The target is spermidine acetyltransferase.

Target sequence: MIRLEAITKDNFQECIYLDIEEDQKKFVAANIYSIAGAYVALTNKDFIPMIYAIYYKDIMVGFIAMSYELENGAYYYDVYRFMIDKRYQNKGYGKEALQKALEIIRTYPHGKASVVKVIYTKDNLKAKKIYESIGFKDTGSVNSDGEIIAQLHL

Starting minibinder: MFDPERAEREARELWREARSVVRRYSHFRDPEARRRLRELREIEDLARKLFRVLQRPDLSEDDIEFILMILAALREFFDDARRRLEEDAGQ

Here is the predicted structure of the unmutated complex.
């Protein structure tokens, strides 16, 4: 029921306007920055971006950005942006979308890896609950912004 | 539209303009202004990086076209953030 589709020039505009409210532009700006960052990554060759719009039936409900990265001699997949538009939250779409993302990752589209990593802020209990329900476990580490790093073994 | 020189020019101009606005208002302490400055700094950084991506000889016509769409969107967010910052500056 949930479907992931690549970001293209045809769905790009709808994706950048997801989650627009009173200060709505700051949430839209977040998606545009991840999309722009994906094209920047092409020059670095340090990771390979995999960015998708999330659909329920024919409705775009969210955005997920993933990458294939090398760190300390080990490759891993990473989910570095994940949002469900506020109009469509609390309907199970986030969990289902993340499960679909894991299905793609387990095909190893860019190479083998032993883990998938996610990040979330310490006070984002909703994200924590979703990640734990799928099998992600906190690594005990945080990134430079103080966000919790969790991982799931493939 | 395959115009890599236009894409390069758009990225360079956005980069230069964002840097200029950030420098002009970098001393503002107002929380709303600081939020706008963070957004503008991100736009500056991305425009610079996109300019560097555009130096690659192996970009397809579709890559250039999509980068132009990204730059146009970044330009919209830049114009909005700059306008709001200038309003907060009291004019």
């Amino acid at each position: 029921m949930i479907r992931l589709e690549a970001i293209t020039k045809d769905n790009f505009q709808e994706c950048i306007y997801l989650d627009i409210e009173e200060d709505q532009k700051k949430f839209v700006a977040a998606n545009i920055y991840s999309i722009a960052g994906a094209y920047v990554a092409l020059t670095n060759k340090d990771f390979i971006p995999m960015i998708y719009a999330i659909y329920y039936k024919d409705i775009m409900v969210g955005f997920i950005a993933m990458s294939y990265e090398l760190e300390n001699g080990a490759y891993y997949y990473d989910v570095y942006r994940f949002m469900i538009d506020k109009r469509y939250q609390n309907k199970g779409y986030g969990k289902e979308a993340l499960q679909k993302a894991l299905e793609i990752i387990r095909t190893y589209p860019h190479g083998k890896a032993s883990v998938v990593k996610v990040i979330y802020t310490k006070d984002n209990l909703k994200a924590k609950k979703i990640y734990e329900s799928i099998g992600f476990k906190d690594t005990g580490s945080v990134n430079s912004d103080g966000e919790i790093i969790a991982q799931l073994h493939l | 539209m395959f115009d890599p020189e236009r894409a390069e020019r758009e990225a360079r101009e956005l980069w230069r303009e964002a840097r200029s606005v950030v420098r002009r208002y970098s001393h503002f302490r107002d929380p709303e202004a600081r939020r706008r400055l963070r957004e503008l700094r991100e736009i500056e950084d991305l425009a610079r990086k996109l300019f560097r991506v555009l130096q690659r000889p192996d970009l397809s016509e579709d890559d250039i076209e999509f980068i132009l769409m990204i730059l146009a969107a970044l330009r919209e967010f830049f114009d909005d953030a700059r306008r709001r910052l200038e309003e907060d500056a009291g004019q």

All structures and binding effects described here are computed, and none has been measured.

## I to L at position 43

In the starting design, I43 on helix 2 rests against target Y33. The leucine mutant ranks higher and becomes the parent sequence, the design on which the next change is built. L43 meets the same ring, while binder D63 gains a hydrogen bond to target Y39 and binder E39 loses its bond to Y33. Leucine's stronger helix preference or different branching may explain the gain.

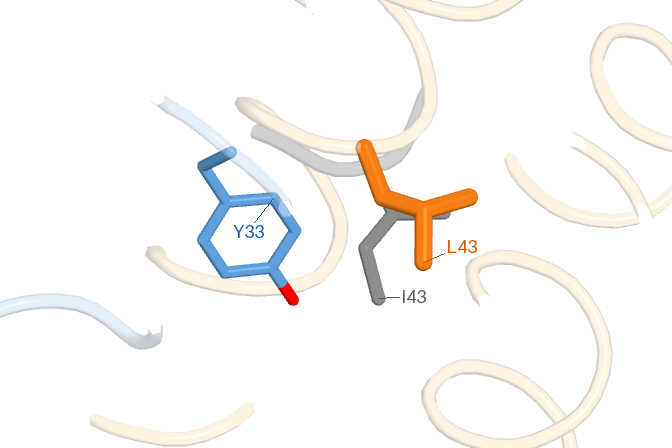
I to L at position 43 beside target Y33, with the old side chain gray, the new one orange and the target's residues blue. Each close-up shows one of several predicted models, with close polar atoms joined by dashes; a bond that most other predictions lack is treated as absent in the text.

## F to W at position 66

F66, on helix 3, lies against target T8, K9, F12 and Y39. Tryptophan is predicted to be strongly advantageous and is carried forward. It keeps the same partners, so its larger ring probably covers this patch more fully. Among other shifts, binder E39 regains its hydrogen bond to target Y33.

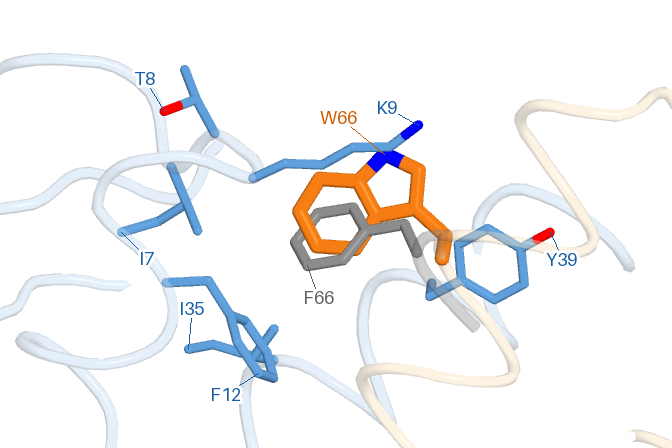
F to W at position 66, with target T8, K9, F12 and Y39.

## A to L at position 73

The methyl group of A73, on helix 3, touches target F12 and I32. This mutant ranks far lower than the parent sequence. Leucine reaches the same residues, but binder I70 loses contact with F12, suggesting that the added bulk crowds a close fit.

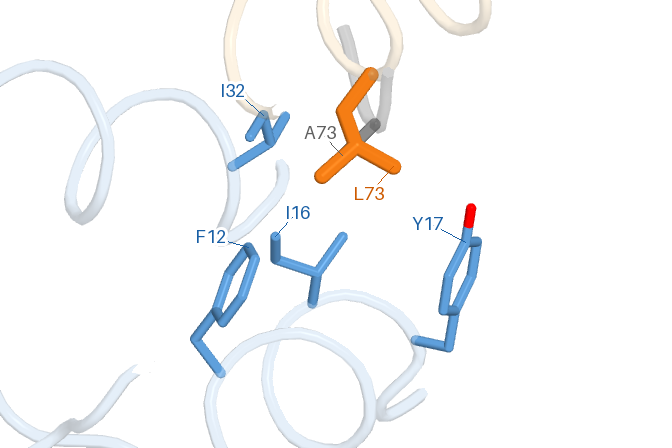
A to L at position 73, near target F12, I16, Y17 and I32.

## L to R at position 74

Next along helix 3, L74 nestles against target I32 and Y33. Arginine is predicted to be severely damaging, so leucine stays. The mutant cannot be placed reliably on the target, leaving no contacts to interpret. Burying a charge against nonpolar side chains is a plausible cause.

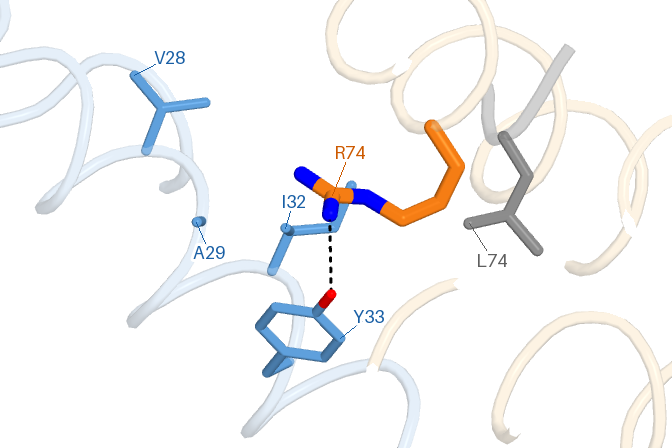
L to R at position 74, with target V28, A29, I32 and Y33.

## E to R at position 76

E76 on helix 3 forms a hydrogen bond with target Y17. The charge reversal is predicted to be tolerated, but brings no clear gain and is not kept. R76 bonds to both Y17 and target Q13. These partners are neutral and polar, which may be why either charge serves.

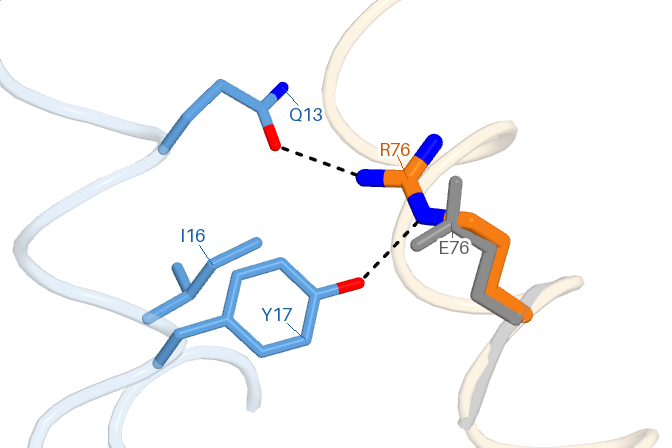
E to R at position 76, facing target Q13, I16 and Y17.

## M to F at position 69

M69, also on helix 3, contacts target K9 and F12. By the score, phenylalanine is far inferior. It holds on to K9 but loses F12, probably because a rigid ring cannot follow the path of the flexible methionine.

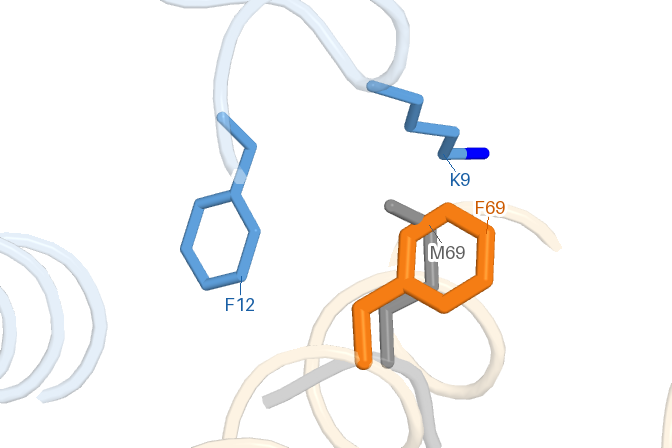
M to F at position 69, next to target K9 and F12.

## F to I at position 77

In the parent sequence, the ring of F77 on helix 3 spans target Y17, A30 and I32. The isoleucine mutant ranks much lower. Its side chain only grazes target I32 and Y33, and binder E39 loses its hold on Y33. A shorter, branched residue apparently lacks the reach this surface needs.

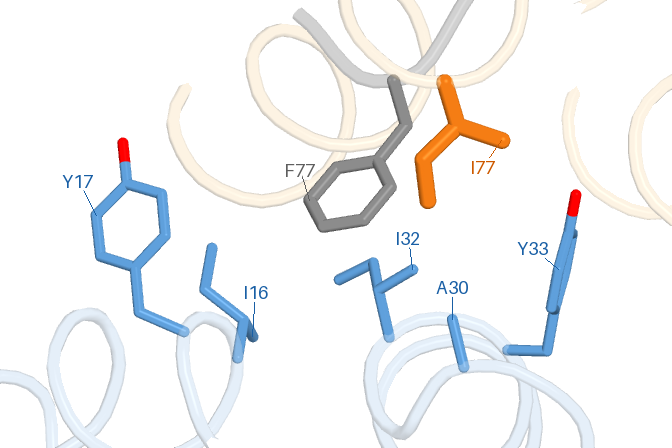
F to I at position 77, among target Y17, A30, I32 and Y33.

## E to Y at position 42

E42 on helix 2 leans on target Y33. With tyrosine, the design ranks about level with the parent sequence, which is retained. Y42 touches the same residue, and pairing the aromatic rings seems to add little.

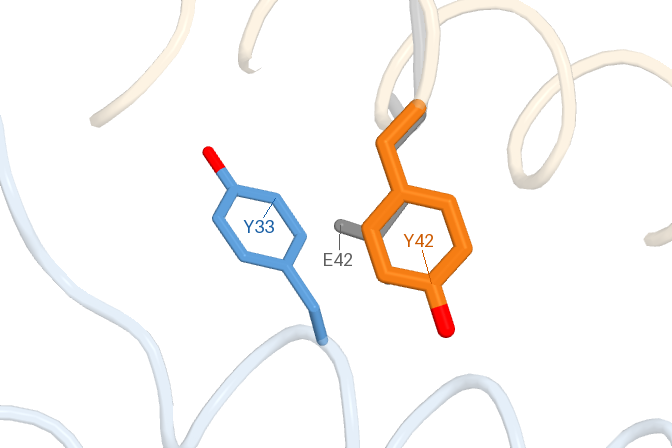
E to Y at position 42, alongside target Y33.

## L to F at position 46

A turn further along helix 2, L46 sits against target Y33 and A36. The change is predicted to be damaging and is dropped. Phenylalanine keeps both partners and also reaches target G37, so lost contacts do not explain the result. The ring may fit less comfortably so near the target helix.

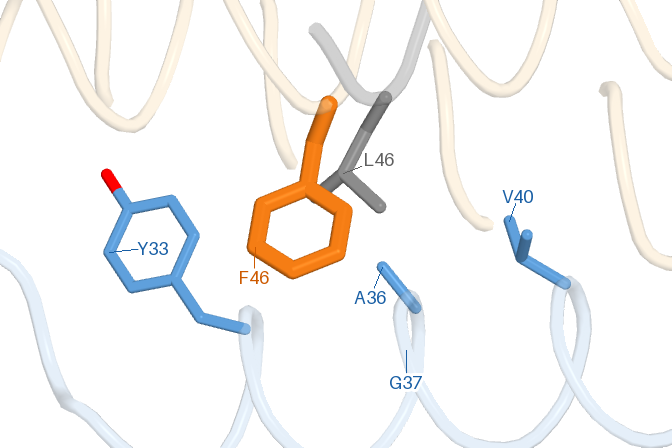
L to F at position 46, with target Y33, A36, G37 and V40.

## I to Y at position 70

I70 extends from helix 3 to target F12, A36 and Y39. Tyrosine is superior by the score and enters the parent sequence. It has the same partners, while binder W66 gives up its contact with Y39. The aromatic ring may fill the space between F12 and Y39 better, although the contacts alone do not establish that.

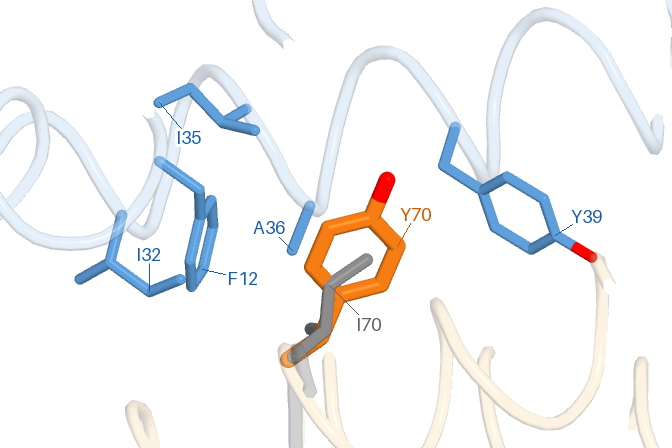
I to Y at position 70, among target F12, I35, A36 and Y39.

## D to F at position 63

Near the start of helix 3, D63 makes a hydrogen bond to target Y39. Phenylalanine ranks far lower, and the computation finds no dependable arrangement of the complex. This side chain cannot replace the carboxylate's hydrogen bond, and its bulk may also obstruct the binder's approach.

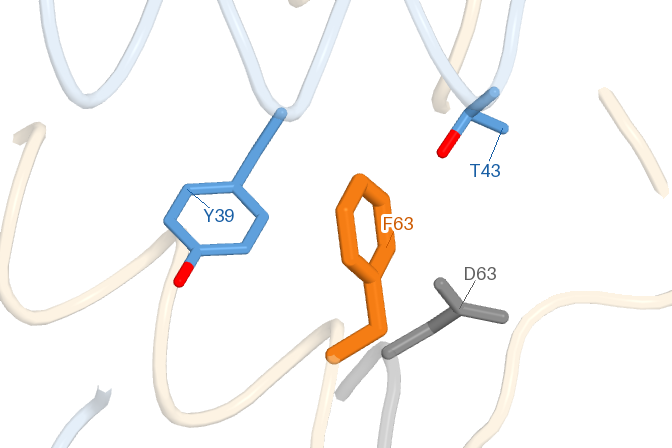
D to F at position 63, near target Y39 and T43.

## E to L at position 42

This mutant revisits E42, the helix 2 glutamate lying against target Y33. Leucine is neither superior nor inferior by the score, so glutamate remains. The Y33 contact persists, as it does with tyrosine, suggesting that this position is fairly indifferent to side-chain chemistry.

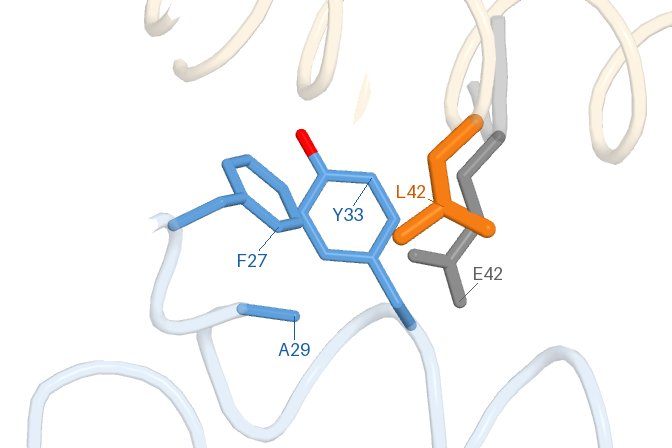
E to L at position 42, with target F27, A29 and Y33.

## D to Y at position 63

Here tyrosine replaces D63, the helix 3 hydrogen-bond partner of target Y39. The change is predicted to be highly damaging. Y63 lies against target Y39 and T43 and bonds to T43, but the bond to Y39 is gone, and binder L50 no longer touches that ring. Both aromatic replacements fare badly, which points to a need for aspartate's small size, its hydrogen bond, or both.

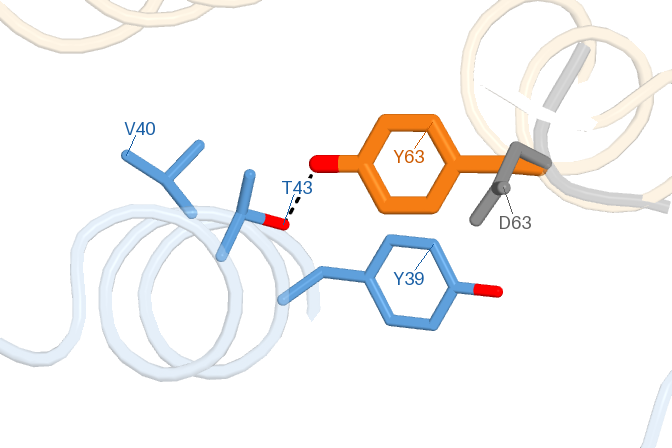
D to Y at position 63, beside target Y39, V40 and T43.

## R to S at position 56

R56, in the loop between helices 2 and 3, contacts target T43. The serine mutant ranks about the same and is not adopted. S56 has no lasting contact with the target, while binder F77 picks up target I16. The arginine contact probably contributes little.

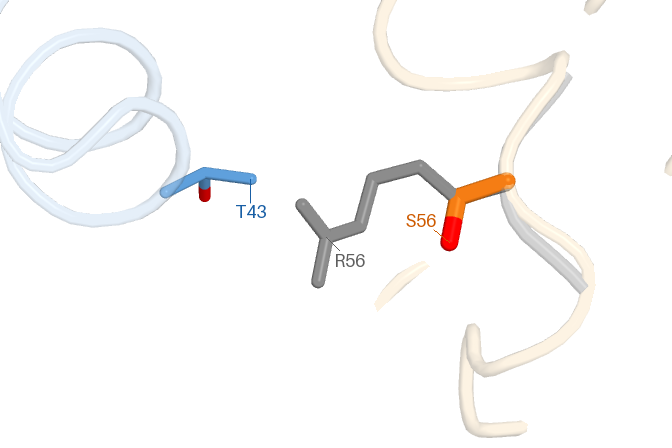
R to S at position 56, near target T43.

## D to P at position 62

D62, at the beginning of helix 3, forms a salt bridge with target K9. Proline is predicted to be tolerated, without displacing the parent sequence. The bridge disappears, while binder R35 gains contact with target F27, and binder F77 with target I16 and I20. Proline often fits in a helix's first turn, and binder E65 also pairs with K9, which may soften the loss.

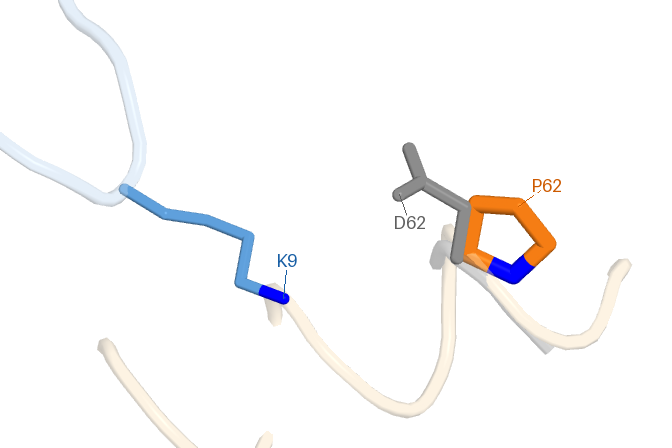
D to P at position 62, with target K9.

## A to I at position 73

Isoleucine now replaces A73, the small helix 3 residue facing target F12 and I32. The mutant is much inferior by the score. I73 keeps those contacts and adds target I16, but binder L50 loses target Y39, and binder E39 trades its earlier contacts with target Y33 for a backbone hydrogen bond. As with leucine, extra volume here seems to disturb the fit elsewhere.

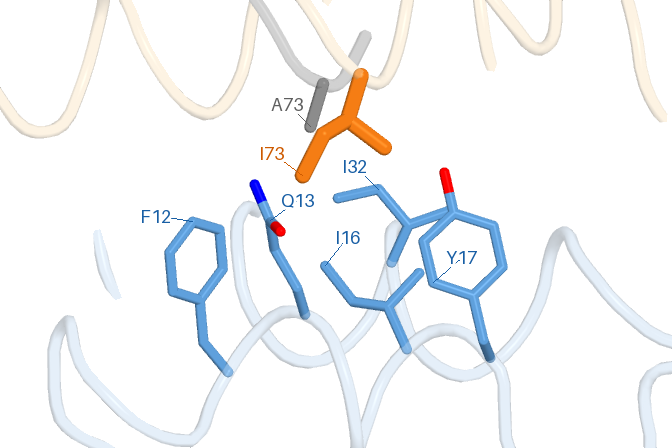
A to I at position 73, among target F12, I16, Y17 and I32.

## The resulting design

The best design combines I to L at position 43, F to W at position 66 and I to Y at position 70. It ranks far higher than the starting design, and its interface is predicted with confidence.

Final sequence: MFDPERAEREARELWREARSVVRRYSHFRDPEARRRLRELRELEDLARKLFRVLQRPDLSEDDIEWILMYLAALREFFDDARRRLEEDAGQ

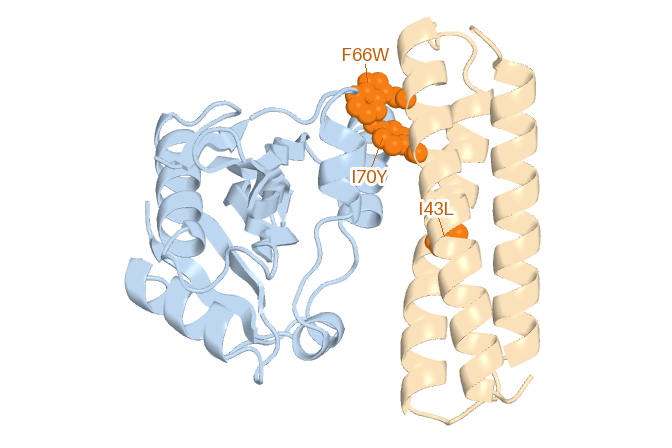
The whole final complex, with the target pale blue, the binder pale orange and side chains that differ from the start as orange spheres.

## What this target wants

The predictions favor a largely hydrophobic face, built from two helices, over target F12, I32, Y33, A36, Y39 and V40. On binder helix 3, they favor large aromatics at W66, Y70 and F77, a flexible methionine at 69, a small alanine at 73 and a nonpolar leucine at 74. On helix 2, leucine is preferred at both 43 and 46, against target Y33.

Among the binder's polar positions, D63 is worth keeping opposite target Y39, although only aromatic alternatives are tested. Positions 42, 56, 62 and 76 accept the changes tried without clear benefit.

The predictions argue against extra bulk at 73, phenylalanine at 46 or 69, aromatics at 63, arginine at 74 and trading the ring at 77 for isoleucine. Reaching more target residues is no guarantee of better predicted binding. Each favorable change here keeps that position's partners and alters the shape presented to them.